A phenylalanine sits in an aromatic-rich loop of the target, a few residues beyond a pair of prolines. The target is a predicted Bacillales transcriptional regulator with HTH and PUA-like domains, possibly represented here by just one domain.

Target sequence: MQNEIFISIKPVYCKKIKERKKLNEFRNYKPKNQIKRFWIYESSPTSALKYIADVSLPIEYPNKVEELADGDDRFNNGENGKYAFYIERLFQLEIPIELKELKSDFSFTPPQGFAYTSTYPNLVDFVENKIRLNRVF

The starting design is a 68-residue minibinder: MKKTMEELFKEAVEFFANFFEMNELEPTLESFLETAEIQLKNFGEVYDADEDEVKEIKEKVTEWYAKQ

Structure prediction before any mutation:
Amino acid sequence: MQNEIFISIKPVYCKKIKERKKLNEFRNYKPKNQIKRFWIYESSPTSALKYIADVSLPIEYPNKVEELADGDDRFNNGENGKYAFYIERLFQLEIPIELKELKSDFSFTPPQGFAYTSTYPNLVDFVENKIRLNRVF
Amino acid sequence: MKKTMEELFKEAVEFFANFFEMNELEPTLESFLETAEIQLKNFGEVYDADEDEVKEIKEKVTEWYAKQ
């Protein structure tokens, strides 16, 4: 079942997610399938696959999120995406996989938007079998 | 509301420009053609474009890059 996606997130927002200062990831679209996990590529300058997050079913605007953290109020005003995915759990790859290796070893290209993990089965297999995940929260 | 082909084309040009920047690829016809199979599938899902629309988008973006 295709229910896991790669997404790209800027370092400032990844930091806020890790510190629970950002609780929801906001998007203007949702994948056709119900998504339970984000595989998070942290964009430039970090440029590495760094996190895996378990996420909720999205809340669709004009339904509201609790206004607890970064972006929540703007979402509730219709100013920050149409879908809010609550980040329930966050894992960090013990060894991040940098863009050079992602490209050369796995033919991975960080997505504009998203890509199902099934697009990159060798990368998924490598992470699941060779990389320890450390629970952040 | 469903986007027109003109709107989809504008979105596609921007989509690929952002994709190339993130992936440190030159914004060229070669880069587009090498990445189009996967990225146009992604584009179609993001913008709810069907296979015929995606095919037309590929042709239009190809022509656009060929004129660069």

Every structure and binding change below comes from computation, not from experiment. Mutations are always in the binder, and each candidate is built on and compared with the reference, the best design so far.

## Candidate 1: E45W

E45 lies in helix 2. The starting design has no reliable pose, so its contacts are unknown. Seemingly, the variant's predicted affinity is lower than the reference's. Its pose is also uncertain, leaving no structural explanation.

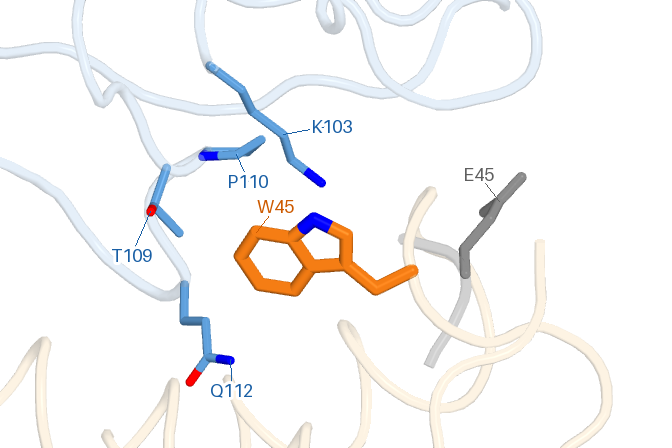
E45W near target K103, T109, P110 and Q112, with the old binder laid onto the new pose (old side chain gray, new orange, target residues blue). Dashes in these pictures mark polar contacts in a single prediction; the description keeps to bonds found in a majority of the models.

## Candidate 2: M22I

M22, in helix 1, likewise has no assignable contacts. Next to the reference, the variant is predicted to bind far better. A pose emerges, with I22 against target S8, Y41, P110 and Q112. Branched and less flexible than methionine, isoleucine probably fits this patch more snugly. This becomes the reference.

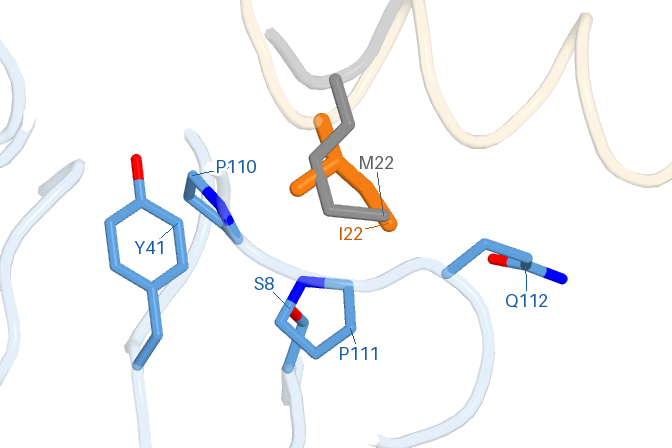
M22I with target S8, Y41, P110 and Q112.

## Candidate 3: F15Y+F19Q

In helix 1, F15 rests on target Q112 and F19 on target T109. What the pair produces is weaker predicted binding. Y15 retains its contact, while Q19 touches target P111 and Q112 and hydrogen-bonds to the backbone of P110 and Q112. The new bonds may not repay the loss of hydrophobic surface, though neither mutation can be singled out.

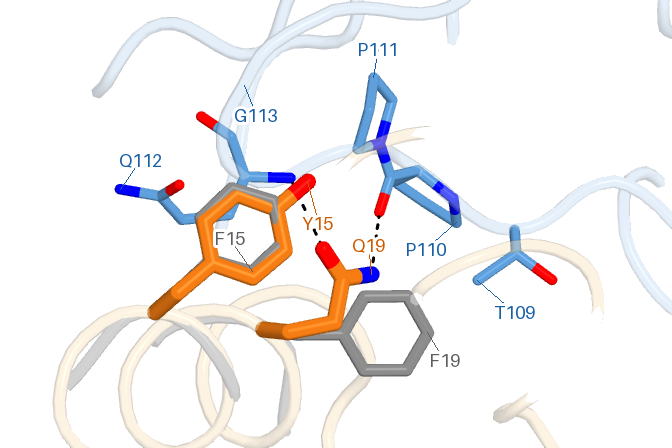
F15Y+F19Q with target T109, P110, P111 and Q112.

## Candidate 4: N18L

N18, in helix 1, also lies against target Q112. With N18L, the binder's modelled hold tightens. L18 has the same partner, so the gain may reflect better nonpolar packing or leucine's greater preference for helices. The mutation is kept.

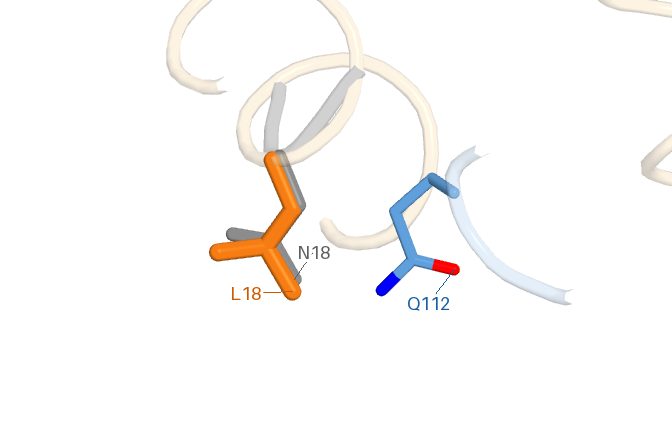
N18L with target Q112.

## Candidate 5: L25D

L25, in the loop after helix 1, grazes target K103. The variant's computed affinity is far lower. Aspartate could in principle pair with that lysine, but no dependable pose remains, and the cause is unclear.

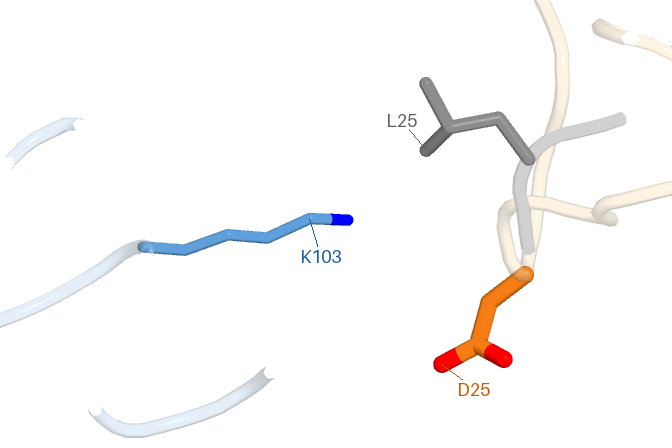
L25D near target K103, with the variant laid onto the earlier pose.

## Candidate 6: V46M

V46, in helix 2, nestles against target Y29 and F114. Variant and reference are predicted to bind about equally well. M46 also reaches target G113, and binder E45 gains a hydrogen bond to target Y116, but binder I38 leaves target T109. Gains and losses may cancel, and the reference stays.

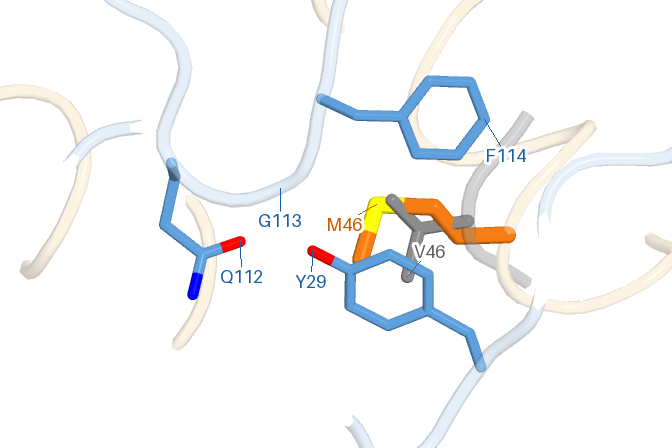
V46M with target Y29, G113 and F114.

## Candidate 7: K41L

The binder's K41, in helix 2, hydrogen-bonds to target T119. K41L produces much weaker modelled binding. Leucine finds no lasting partner, and a salt bridge between binder D48 and target K32 also disappears. Lysine's long, polar side chain may help position this helix.

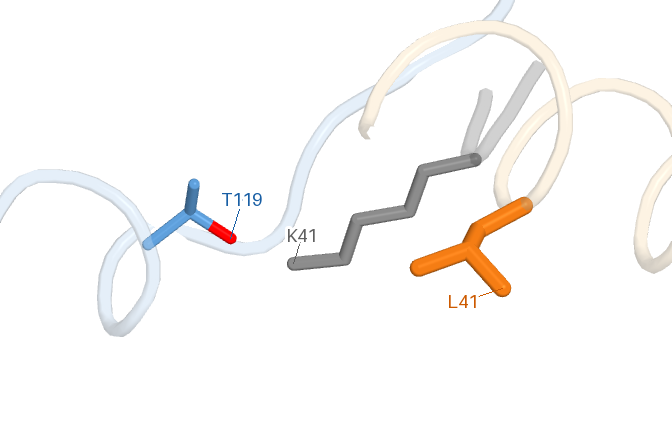
K41L with target T119.

## Candidate 8: I38L+K41F

In helix 2, I38 touches target T109, while K41 bonds to target T119. With both mutations, the predicted hold loosens sharply. L38 now meets target T119, and F41 has no stable contact. Losing the lysine's hydrogen bond is the likely culprit, given K41L.

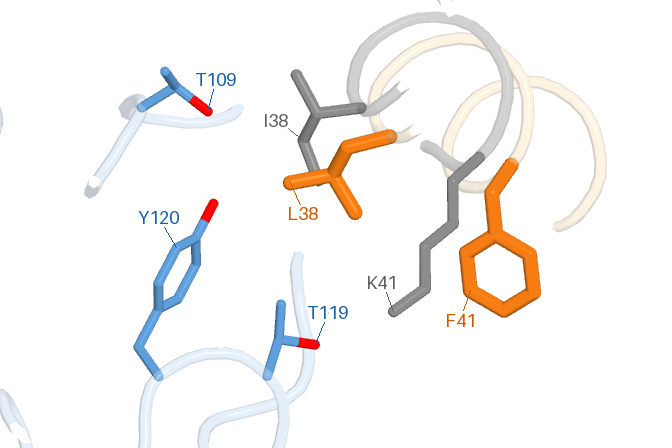
I38L+K41F with target T109, T119 and Y120.

## Candidate 9: I38L+V46M

Here I38, on target T109, changes together with V46, on target Y29 and F114. The variant's predicted affinity is higher. L38 moves to target T119 and M46 adds target G113. Binder N42 and E45 gain hydrogen bonds to the backbone of target F114 and K32, respectively, although binder D48 loses its salt bridge.

Since V46M alone made little difference, L38 or the combination probably seats helix 2 better. Both mutations enter the reference.

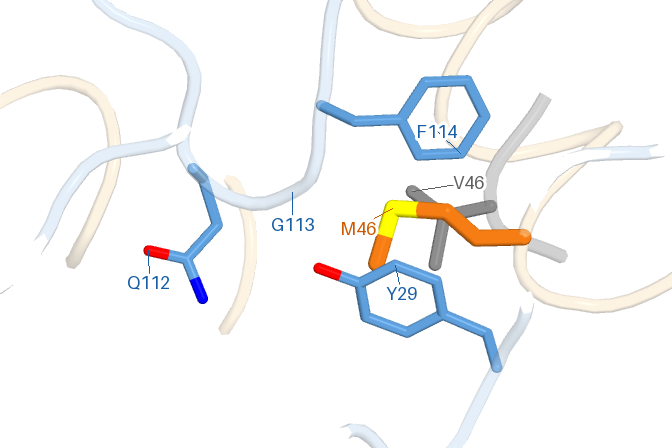
V46M, one of the two mutations, with target Y29, G113 and F114.

## Candidate 10: E45V

E45 now lies against target K32, F114 and Y116, hydrogen-bonding to Y116 and the K32 backbone. Next to the reference, the variant is expected to bind far worse. The pose becomes uncertain, plausibly because valine has neither glutamate's reach nor its hydrogen-bond acceptors.

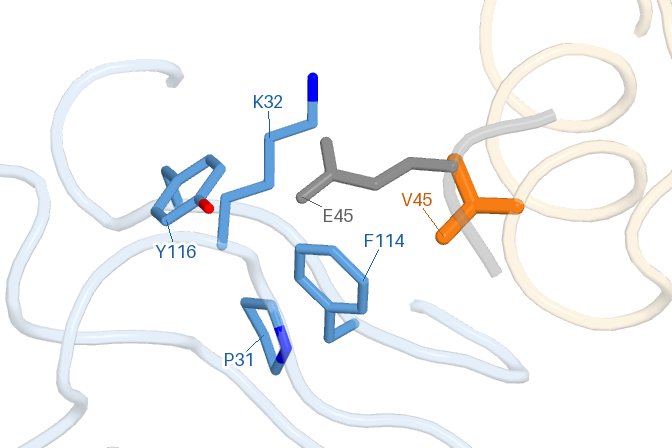
E45V with target K32, F114 and Y116.

## Candidate 11: F15T+E24N

F15 contacts target Q112, while E24, in the loop, hydrogen-bonds to target S47 and leans on target L99. The pair produces much weaker predicted binding. T15 still meets Q112, but N24 loses the bond and only brushes L99. Binder I22 also slips off target S8 and Y41. Either shortened side chain could contribute.

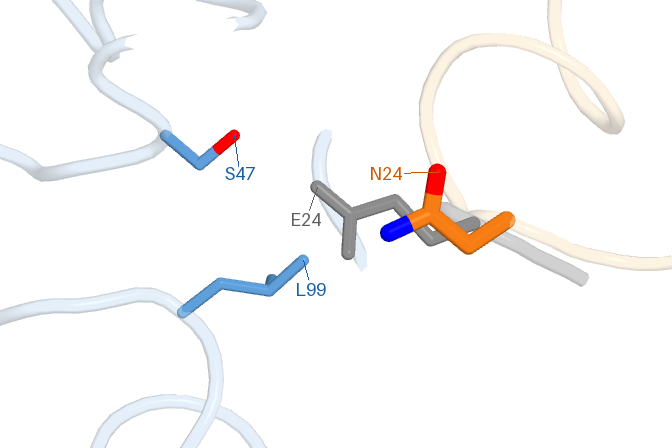
E24N, one of the two mutations, with target S47 and L99.

## Candidate 12: L18A+M46Y

L18 sits on target Q112, and M46 on target Y29, G113 and F114. With these mutations, the computed hold loosens greatly. Both positions keep their partners, and Y46 adds a hydrogen bond to the target's F114 backbone, but binder N42 and E45 lose their bonds to the target backbone. The ring may displace helix 2, although alanine's smaller surface could also matter.

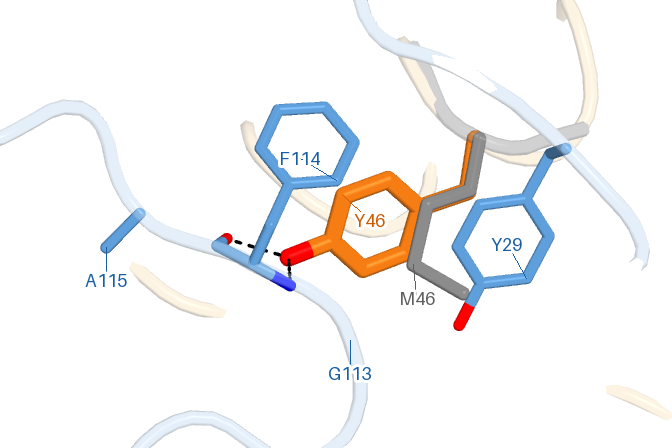
M46Y, one of the two mutations, with target Y29, G113 and F114.

## Candidate 13: E24T

This time E24, the partner of target S47 and L99, changes alone. The variant's modelled affinity is lower. Like asparagine, threonine misses S47 and scarcely reaches L99, and binder I22 again leaves target S8 and Y41. Glutamate's length and charge thus seem to secure the neighbouring packing too.

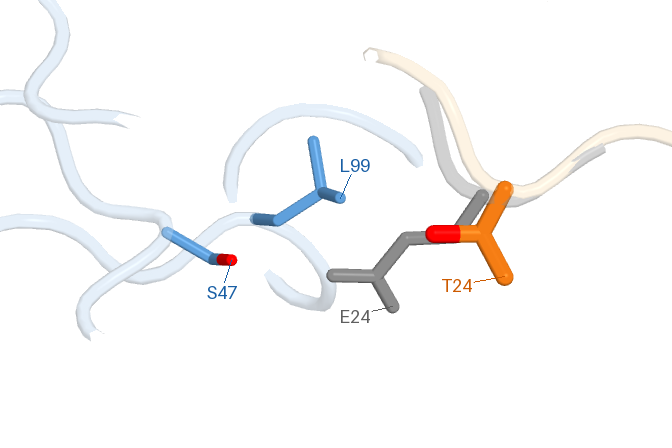
E24T with target S47 and L99.

## Candidate 14: L25Y

L25 still makes only glancing contact with target K103. Against the reference, the variant is predicted to bind far worse. Y25 actually touches the lysine more fully, so the contacts do not explain the loss.

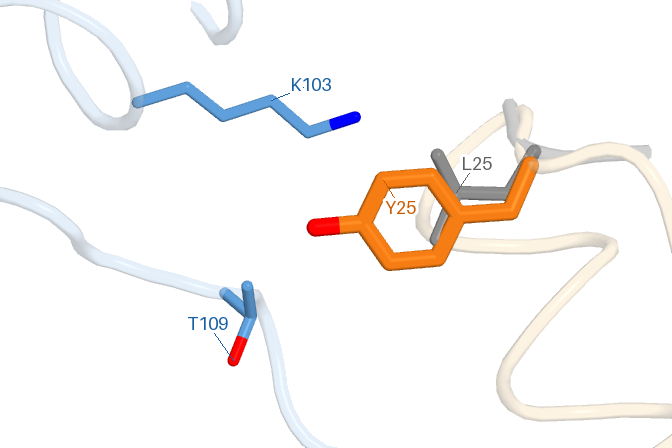
L25Y with target K103 and T109.

## Candidate 15: L18K

L18 rests against target Q112. What L18K produces is essentially unaltered predicted binding. K18 keeps the contact, perhaps because its hydrocarbon stem stands in for leucine in a way asparagine cannot. The reference retains L18.

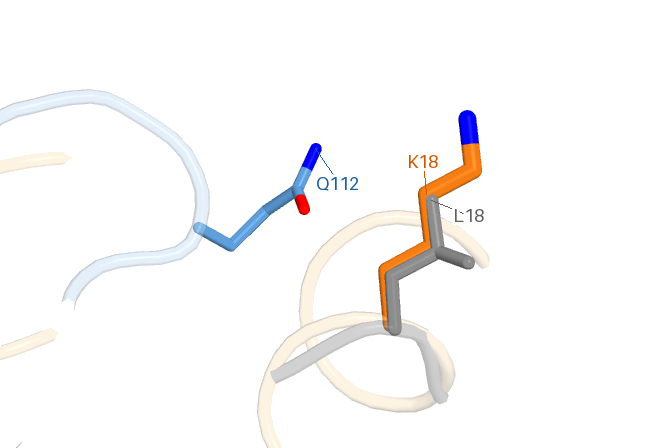
L18K with target Q112.

## Candidate 16: M46Y

M46, lying against target Y29, G113 and F114, now changes on its own. The modelled hold loosens sharply, and no trustworthy pose remains. Tyrosine is therefore enough to cause a large loss without L18A. A site that accepts valine and methionine may lack room for a rigid ring.

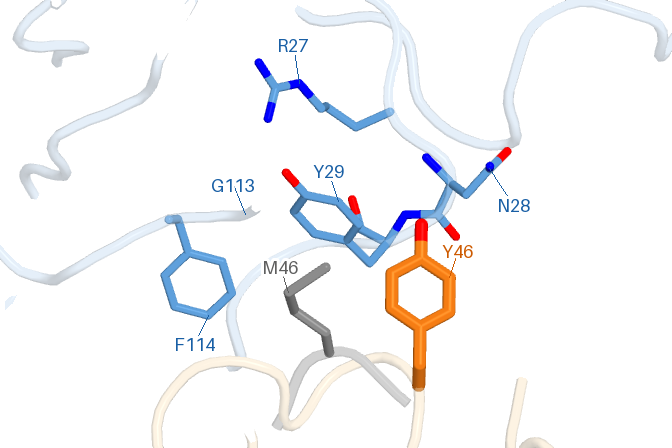
M46Y near target Y29, G113 and F114, with the variant laid onto the earlier pose.

## Candidate 17: L25D

L25, at the fringe of target K103, is again replaced by aspartate, now in a binder carrying L38 and M46. Predicted affinity is higher than the reference's. D25 forms a salt bridge with K103, and the mutation is kept.

The same mutation was strongly unfavourable in candidate 5. Perhaps the revised helix 2 steadies the binder enough for the charges to pair. A mutation's effect can depend on residues far along the chain.

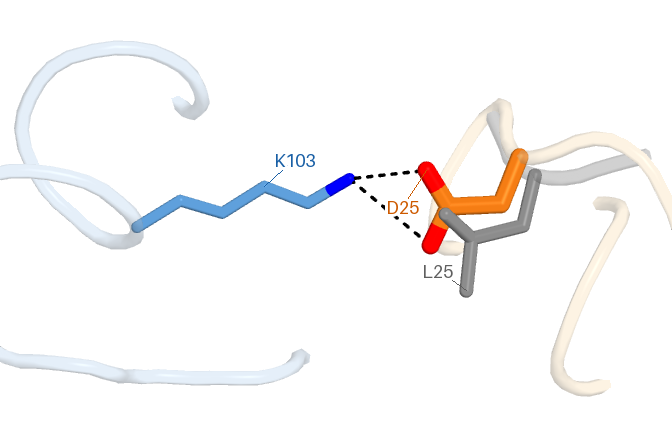
L25D with target K103.

## Candidate 18: I22M+E45A

I22 contacts target S8, Y41, P110 and Q112, while E45 engages target K32, F114 and Y116. The variant is predicted to bind far worse than the reference, and its pose is unresolved. Earlier candidates suggest that both original residues matter, but their shares cannot be separated here.

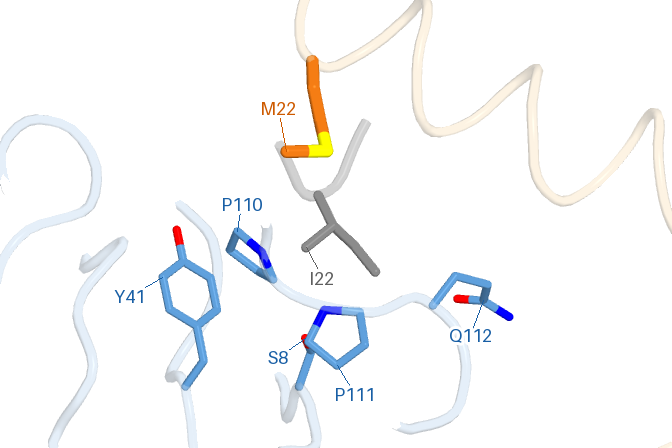
I22M near target S8, Y41, P110 and Q112, with the double variant laid onto the earlier pose.

## The final design and its target

The best design is candidate 17, carrying N18L+M22I+L25D+I38L+V46M. It is predicted to bind far better than the start, with a confidently modelled interface.

Final sequence: MKKTMEELFKEAVEFFALFFEINEDEPTLESFLETAELQLKNFGEMYDADEDEVKEIKEKVTEWYAKQ

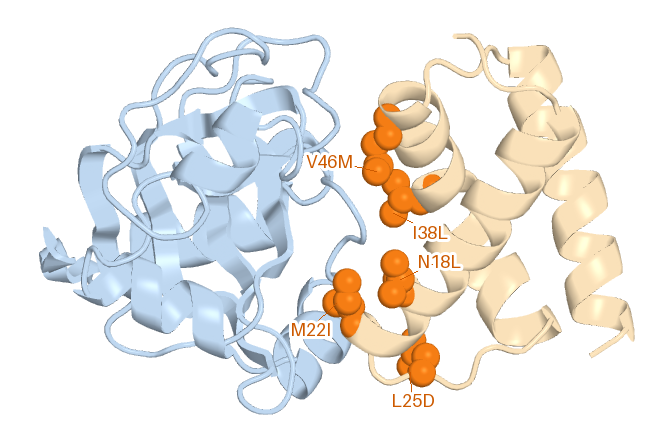
The whole final complex, with the target pale blue, the binder pale orange and side chains that differ from the start as orange spheres.

On helix 1, the predictions favor isoleucine at binder position 22, against target S8, Y41, P110 and Q112. Leucine or lysine suits position 18, and phenylalanines are best retained at 15 and 19, though these were changed only in pairs. In the loop, they favor glutamate at 24 for target S47 and, once L38 and M46 are present, aspartate at 25 for target K103.

On helix 2, they favor leucine at 38 against target T119, together with methionine at 46 against target Y29 and F114. Glutamate at 45 should reach target K32 and Y116. Binder N23, Q39 and N42 supply further hydrogen bonds but were never varied. Lysine at 41 appears worth keeping, although it is not among the final contacts.

The changes to avoid, by these predictions, are shortening binder residue 24, putting hydrophobic side chains at 41 or 45, and placing tyrosine at 25 or 46.